The starting design was a 118-residue nanobody set against a KTSC domain-containing protein from Paraburkholderia, with all three of its CDR loops in contact.

Target sequence: METNHITLDSVESSQIGAIGHDPLTNTLAMQFKAKKDAPVYHYANVDAAMFEALKTAESVGKHFATHIKAFPQKYPCTRIPAPEVEV

Starting design: QVQLVETGGGLVQAGGSLRLSCATSGFIDEDDVMGWYRQAPGKERELVASINDDGGAYYADSVKGRFTISRDNAKNTISLEMNSLKPDDTAVYYCNIIPLDPDEEPNWGQGTQVTVSS

Computed backbone of the complex, before any changes:
């Protein structure tokens, strides 16, 4: 049973493919471009105001790098395993 | 693909200053954030300062107020001015692009040795 359903929306970025947010758990979900079946990463302690600032930034990638990625003790990252392929 | 060359390291007494430089080759991306890292023997490499293309800079608490990162886009260089150096700052210093994807590993150069004697 999966426990983290976060809807991802595509973004225009050279490195980031999609982002989403769960305001009940203050969890940022992020999926990067590059690899087939890319995993989803969860960043804790990202409140709705921080997510809105990220979502509306002129560069989502720069905003993430500067305000969230740079502070891993404040925003711990968890890698969410990809689901098994059923086909 | 991107070549990064660190210079400016050396031996300095505690309380002294050094200025590190990082030459980058043909690289400008508005989404990229550049950083200075350091690695002391037996320790993991740590980010000490970063700078974006707008000049916004961020610092680790251990160096805040003592180190200044700067960027000269005309020369394709990133600099780290280090003041009030302490023996604990002894490490090999590296510059690189800060990868956004946690699974990505950057290509590290040789770095530049900074040694702070007491």
């Amino acid at each position: 049973m999966e426990t983290n359903h976060i809807t991802l929306d595509s973004v225009e970025s050279s490195q980031i493919g999609a982002i989403g947010h769960d305001p009940l758990t203050n969890t940022l979900a992020m999926q990067f471009k590059a690899k087939k079946d890319a995993p989803v990463y969860h960043y804790a302690n990202v409140d709705a105001a921080m997510f809105e600032a990220l979502k509306t930034a002129e560069s989502v990638g720069k905003h993430f790098a500067t305000h969230i990625k740079a502070f891993p003790q404040k925003y711990p990252c968890t890698r969410i395993p990809a689901p098994e392929v059923e086909v | 693909q991107v070549q990064l060359v660190e210079t400016g390291g050396g031996l300095v007494q505690a309380g002294g200053s050094l200025r590190l430089s990082c030459a980058t080759s043909g690289f400008i991306d508005e989404d990229d954030v550049m950083g200075w890292y350091r690695q002391a023997p037996g320790k993991e490499r740590e980010l000490v300062a970063s700078i974006n293309d707008d000049g916004g800079a961020y610092y680790a608490d251990s160096v805040k107020g003592r180190f200044t990162i700067s960027r000269d886009n005309a020369k394709n260089t990133i600099s780290l001015e280090m003041n009030s150096l302490k023996p604990d700052d002894t490490a090999v210093y590296y510059c690189n692009i800060i990868p956004l994807d946690p699974d990505e590993e950057p290509n590290w150069g040789q770095g530049t040795q900074v040694t702070v004697s007491s």

Residues are numbered sequentially along each chain, not by an antibody scheme. In CDR1, Asp31 hydrogen-bonded to the target's Ser14 and Ser59, Asp32 hydrogen-bonded to its Gln15, and Val33 rested on its Ala65. In CDR2, Asp53 and Asp54 formed salt bridges with Lys62 on a target helix. CDR3 placed Leu100 in a largely nonpolar pocket of the target, with the following residues reaching toward its strands. All structures and outcomes described here were computed, not measured.

The first design carried D103E in CDR3, where Asp103 had hydrogen-bonded to the target's Tyr41 and paired with its Arg79. With D103E in place, the target was predicted to be engaged about as well as before. Glutamate kept both interactions and also packed against Tyr41, suggesting room for a longer acid. The baseline, meaning the best design so far, was unchanged.

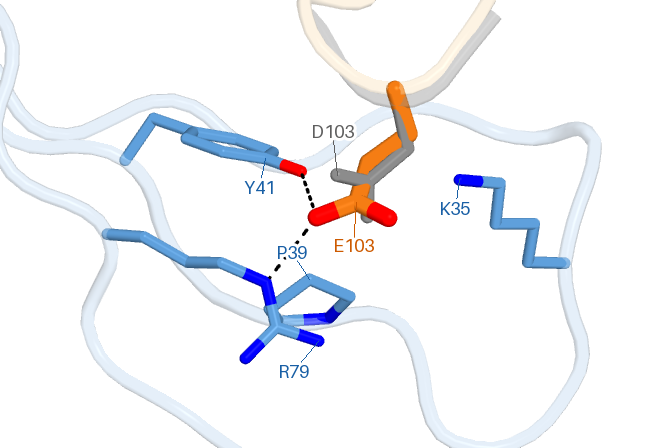
D103E near the target's Lys35, Tyr41 and Arg79, with the old side chain gray, the new one orange and target residues blue. Each close-up shows one of several predicted models, with close polar atoms joined by dashes; a bond that most other predictions lack is treated as absent in the text.

D54R reversed the charge of a CDR2 residue paired with the target's Lys62. On this prediction, the substitution would make binding about the same. Arg54 could not be placed reliably, so the apparent tolerance had no firm structural explanation. It was not adopted.

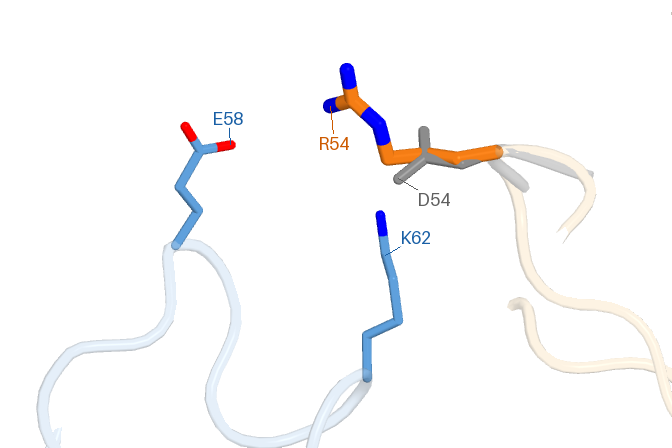
D54R, laid onto the earlier design's pose, near the target's Glu58 and Lys62.

D31E+P99H altered two loops. Asp31 had bonded to the target's Ser14 and Ser59, while Pro99 only grazed its Lys69. All told, the variant was predicted to bind more strongly, and it became the baseline. Glu31 added hydrogen bonds to the target's Ser13 and the backbone of Ser14 and Gln15, and His99 bonded through its own backbone to Lys69. The binder's Asp29 and Glu44 gained bonds to the target's Gln15 and Gln73, respectively, although Asp103 lost Arg79. Glutamate's longer reach plausibly helped, but this design could not apportion the credit.

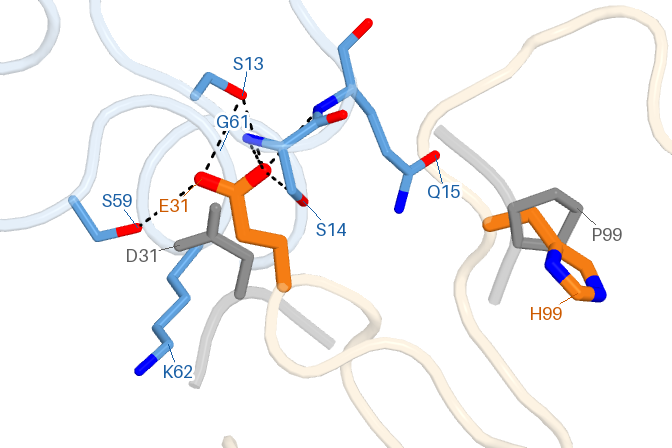
D31E+P99H, with the target's Ser13, Ser14, Gln15 and Ser59.

In Y58T+D101L, the residues replaced were Tyr58 of CDR2, which lay against the target's Thr66, His67 and Phe71, and Asp101 of CDR3, which made only glancing contacts. Evaluated computationally, the pair hurt binding and was dropped. Leu101 packed on the target's Phe32, but Thr58 scarcely reached the old surface, and Asp29 lost the target's Gln15. Losing the broad aromatic ring may have outweighed the new packing.

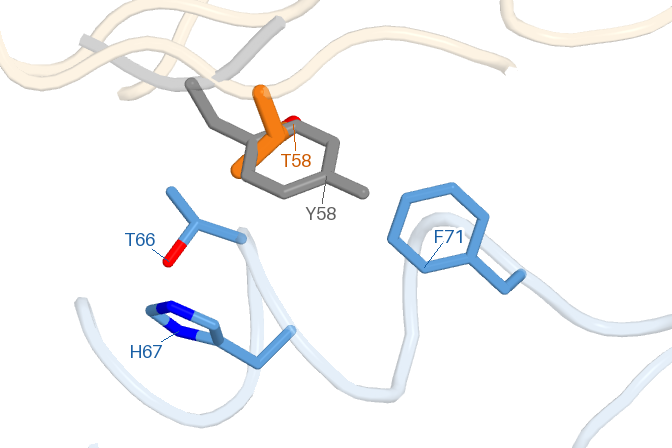
Y58T beside the target's Thr66, His67 and Phe71.

G56E added an acidic side chain at a CDR2 position with no stable target contact. The computed verdict was better binding, and G56E joined the baseline. Glu56 made no stable contact either, so the contacts did not explain the gain.

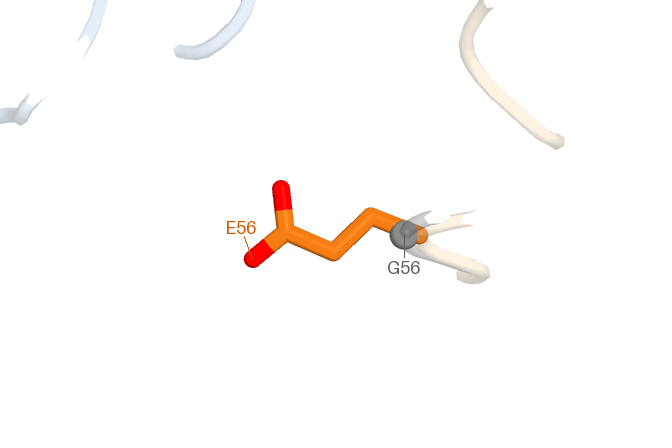
G56E, with no target residue close enough to be drawn.

D29N+E31Q turned two CDR1 acids into amides. Asp29 had bonded to the target's Ser14 and Gln15, and Glu31 to the same loop. With this pair, the modelled binder ended up binding far worse, and the baseline stood. Asn29 disengaged, Gln31 barely met the target, and the binder's Asp32 lost its bond to Gln15. Carboxylates accept hydrogen bonds more strongly than amides, which probably mattered on a loop offering hydroxyl and backbone NH groups.

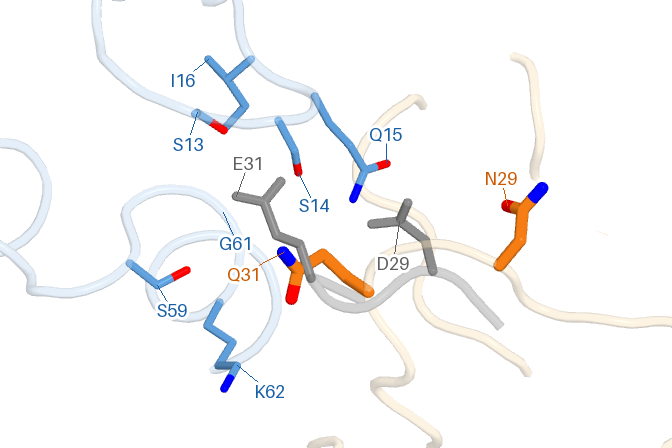
D29N+E31Q at the target's Ser13 to Ile16 loop.

L100G removed the CDR3 side chain that packed against the target's Gln15, Ile16, Gly61, Phe64 and Ala65. With L100G in place, predicted engagement was about equal to the baseline's, and leucine stayed. Gly100 made backbone hydrogen bonds to the target's Gln15 and Lys69, and His99 also bonded to Gln15. These polar contacts may have offset the lost packing.

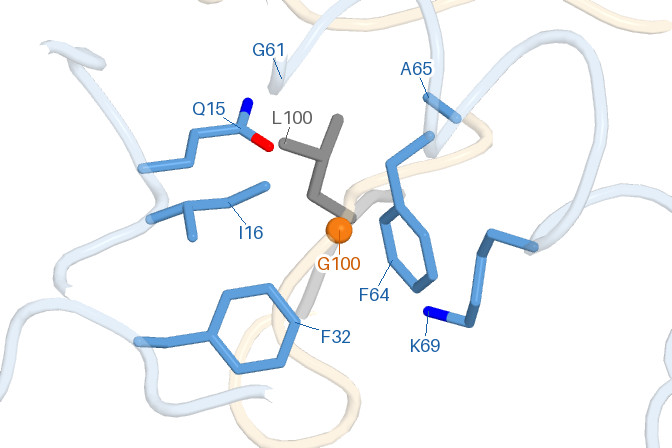
L100G among the target's Gln15, Ile16, Phe64, Ala65 and Lys69.

P102Q replaced a CDR3 proline resting on the target's Phe32 and Tyr41. On this prediction, binding would be weaker, so proline was retained. Gln102 touched the target's Tyr41, Tyr43, Lys69 and Cys77 and hydrogen-bonded to Tyr43, but left Phe32. Proline's rigidity and fit against aromatic rings were probably worth more than these wider contacts.

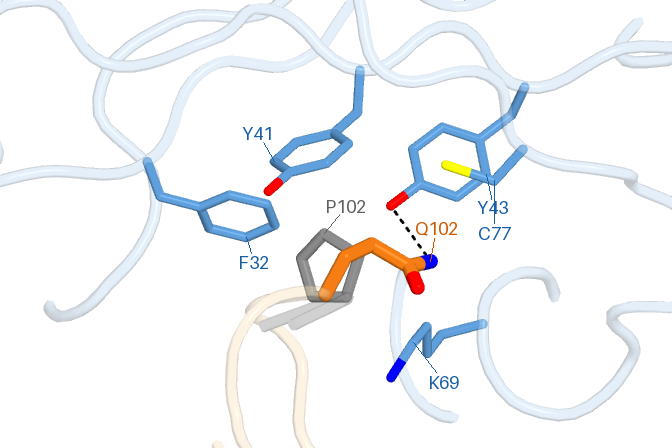
P102Q with the target's Phe32, Tyr41, Tyr43, Lys69 and Cys77.

D53A removed a CDR2 carboxylate paired with the target's Lys62. All told, the variant was expected to bind more weakly and was set aside. Ala53 made no lasting contact, and Asp101 also lost a salt bridge it had by then formed with the target's Lys35. The lost charge pairing was the likely cost.

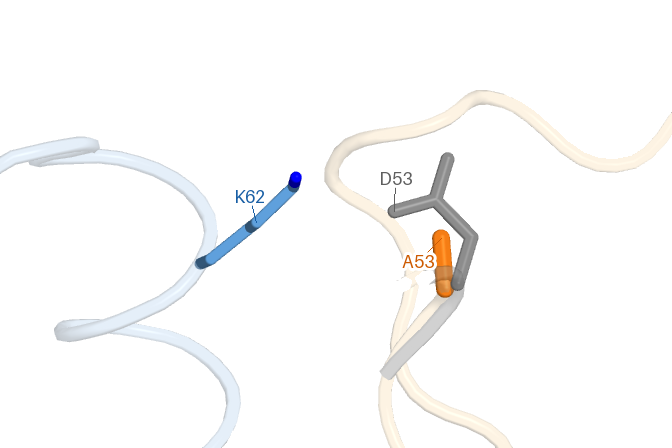
D53A beside the target's Lys62.

E31D+H99P restored two starting residues while keeping Glu56. Glu31 had gripped the target's Ser13 to Gln15 loop, and His99 had bonded to its Lys69. In the model, the reversion hurt binding greatly and was rejected. Asp31 bonded only to the target's Ser59, and Asp29 lost its hold on Gln15. Pro99 kept the backbone bond to Lys69, which hinted that position 31 mattered more.

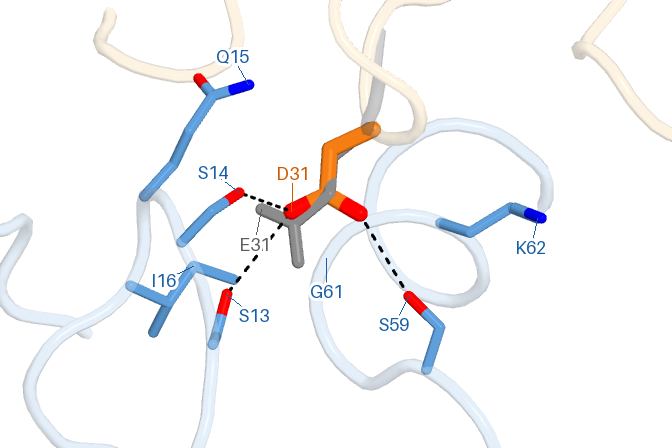
E31D with the target's Ser13, Ser14, Gln15 and Ser59.

D103F put an aromatic ring in place of the aspartate, which in this baseline paired with the target's Lys35 and bonded to its Tyr41. The computed call was far worse binding, and aspartate remained. Phe103 had no dependable modelled position, but its side chain could supply neither the charge nor the hydrogen bond, a probable cause.

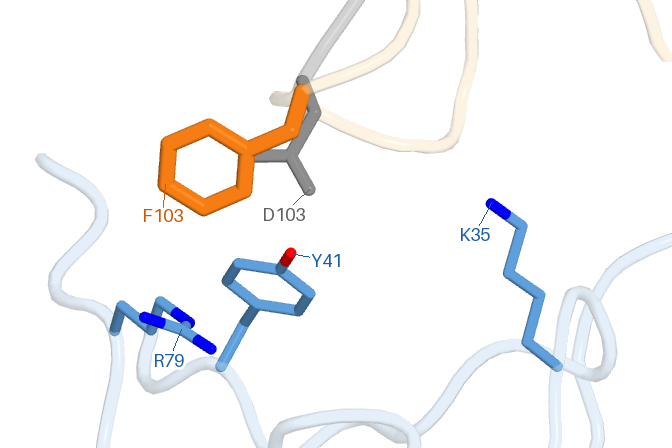
D103F near the target's Lys35, Tyr41 and Arg79.

I98V+D103N shortened Ile98, which packed on Ala65, Lys69 and Ala70 of the target helix, and neutralized Asp103, the partner of the target's Lys35 and Tyr41. This binder ended up with far worse predicted binding and was discarded. Val98 only brushed Lys69, while Asn103 made neither the salt bridge nor the hydrogen bond. Either loss could have been responsible.

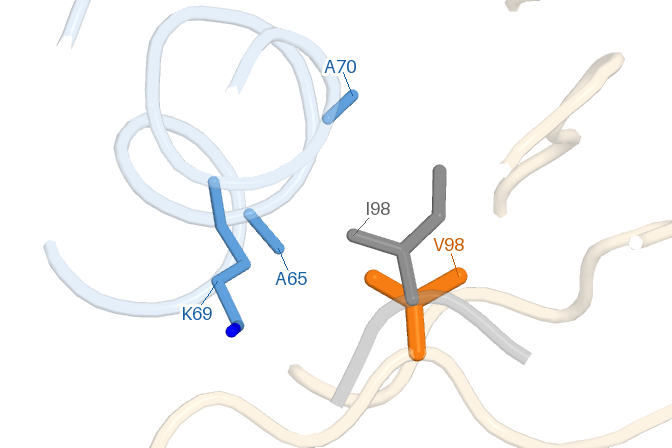
I98V against the target's Ala65, Lys69 and Ala70.

D103P placed a rigid, uncharged residue at the same site beside the target's Lys35 and Tyr41. With D103P in place, the target was predicted to be engaged far less well, and the baseline was kept. Pro103 merely skimmed the target's Lys69, and Asp101 lost Lys35 too. Since only glutamate had been tolerated here, the position appeared to need an acid.

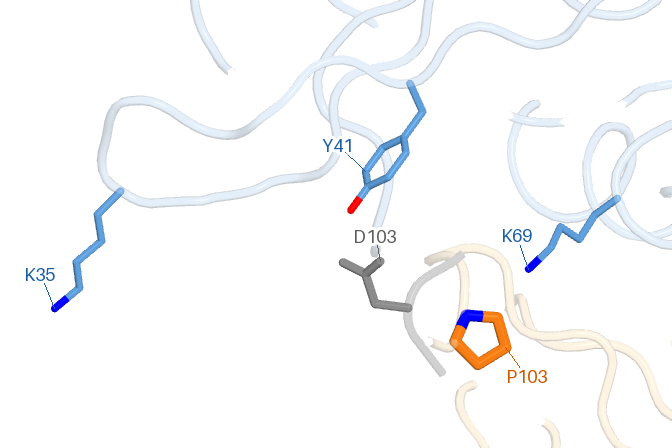
D103P with the target's Lys35, Tyr41 and Lys69.

L100V shortened the leucine lying among the target's Gln15, Ile16, Gly61, Phe64 and Ala65. On this prediction, binding would be far stronger, and the design became the baseline. Val100 gave up Ala65, gained the target's Phe32 and kept the rest. Given that glycine had matched leucine, leucine may have been a little too large, whereas compact, β-branched valine filled the pocket without crowding.

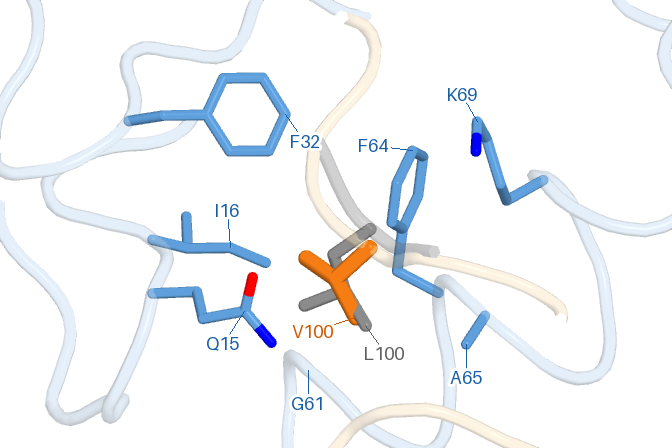
L100V among the target's Gln15, Ile16, Phe32, Gly61, Phe64 and Ala65.

E31D alone shortened the CDR1 acid that bonded to the target's Ser13, Ser14 and loop backbone. All told, the variant was predicted to bind more weakly, so glutamate stayed. Asp31 bonded to the target's Ser14 and Ser59 but missed Ser13 and the backbone, and Asp53 lost its bridge to Lys62. With the charge unchanged, this isolated substitution pointed to side-chain reach.

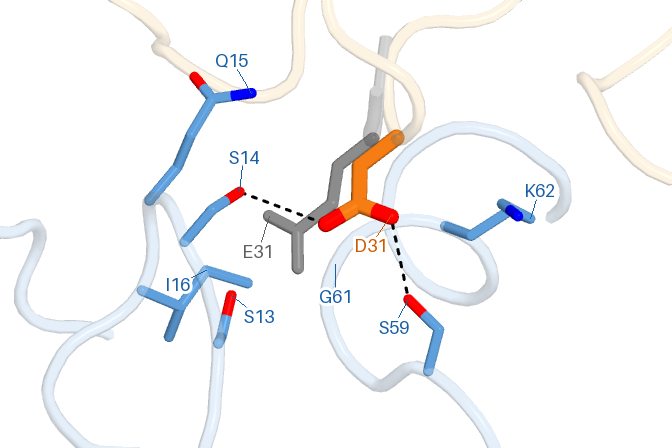
E31D beside the target's Ser13, Ser14, Gln15, Ser59 and Lys62.

S50G+I98H changed Ser50 of CDR2, which lightly touched the target's Thr66, and Ile98, which packed on its Ala65, Lys69 and Ala70. When evaluated, the pair greatly hurt predicted binding and was not kept. Gly50 had no steady contact, and His98 hardly reached Lys69. A polar ring probably suited the alanine-rich surface poorly, although the glycine may also have contributed.

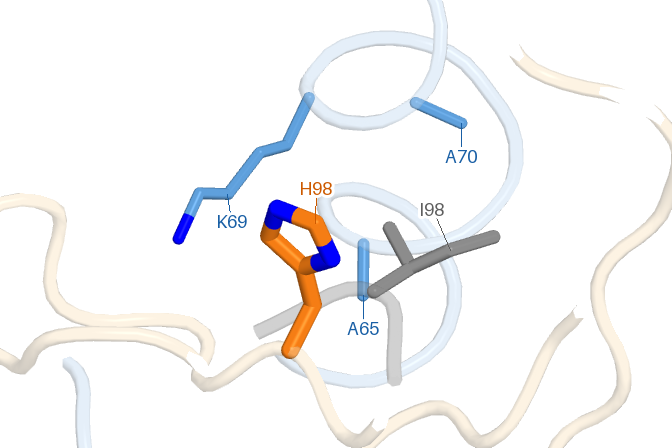
I98H near the target's Ala65, Lys69 and Ala70.

D32L exchanged the CDR1 aspartate bonded to the target's Gln15 for a nonpolar residue of similar size. The model's verdict was far worse binding, and the baseline held. The placement of Leu32 was uncertain, but its inability to accept that hydrogen bond was a plausible reason.

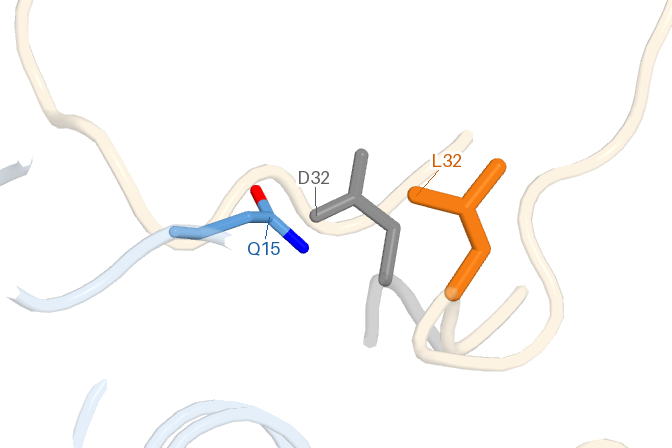
D32L beside the target's Gln15.

V100F enlarged the residue packed against the target's Gln15, Ile16, Phe32, Gly61 and Phe64. With phenylalanine, the binder was predicted to end up binding far worse, and valine was retained. Phe100 touched all the same residues plus Ala65, yet the binder's Asp29, Glu44 and Leu47 lost contacts with the target's Gln15, Gln73 and Phe71, respectively. The ring probably overfilled the pocket and shifted the binder.

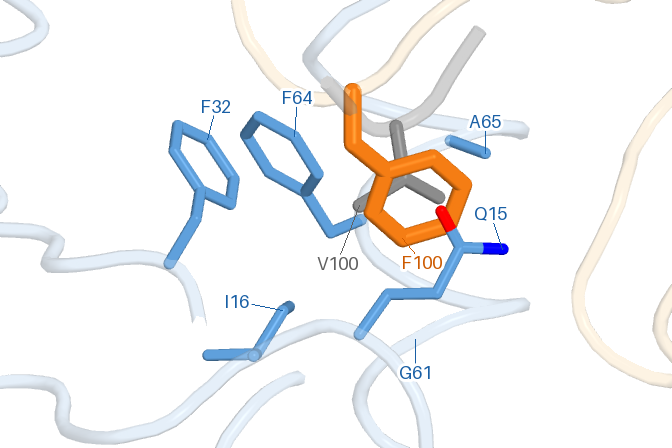
V100F among the target's Gln15, Ile16, Phe32, Gly61, Phe64 and Ala65.

E31N+D53W replaced Glu31, bonded to the target's serine loop, and Asp53, paired with its Lys62. With both in place, modelled engagement was far worse than the baseline's, and neither was adopted. Asn31 kept only a bond to the target's Ser14, Trp53 found no stable partner, and Asp29 and Asp32 lost contacts with the same loop. Earlier single substitutions suggested that both changes contributed.

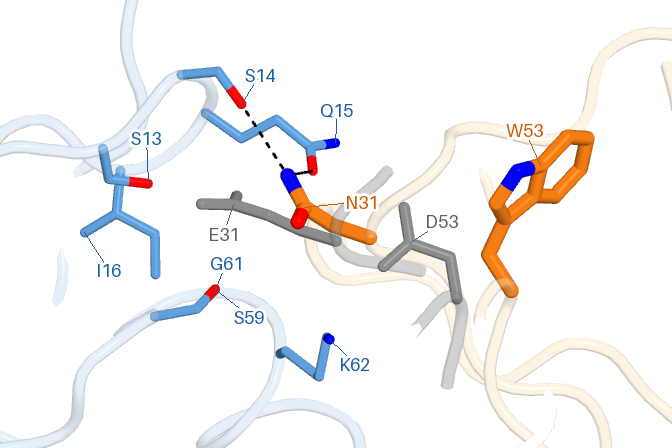
E31N+D53W with the target's Ser13, Ser14, Gln15 and Lys62.

The best design overall was therefore D31E+G56E+P99H+L100V. It was predicted to bind far better than the starting design, and its interface was modelled with confidence.

Final design: QVQLVETGGGLVQAGGSLRLSCATSGFIDEEDVMGWYRQAPGKERELVASINDDGEAYYADSVKGRFTISRDNAKNTISLEMNSLKPDDTAVYYCNIIHVDPDEEPNWGQGTQVTVSS

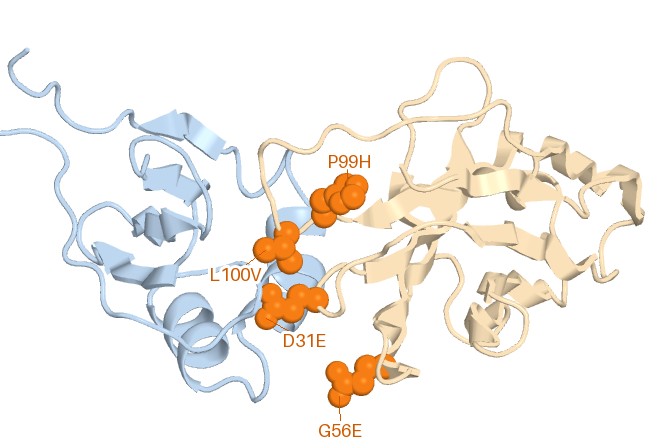
The whole final complex, with the target pale blue, the binder pale orange and side chains that differ from the start as orange spheres.

For this target, the predictions favored acidic residues around a compact nonpolar core. In the binder's CDR1, they favored glutamate at 31, long enough to reach the backbone of the target's Ser13 to Gln15 loop, flanked by Asp29 and Asp32. They also favored an acid at 53 for the target's Lys62, an acid at 103 for its Tyr41 and nearby Lys35 or Arg79, valine at 100 in the pocket, and proline at 102 against its aromatic residues. The binder's Ile98 and Tyr58 appeared worth keeping for their packing, although they were changed only in pairs. Glu56 helped for no evident reason, His99 was never tested alone, and position 54 seemed tolerant. The changes to avoid, by these predictions, were neutralizing the acids at 31, 32, 53 or 103, shortening Glu31, and placing a bulky ring at 100, even though it touched more of the target.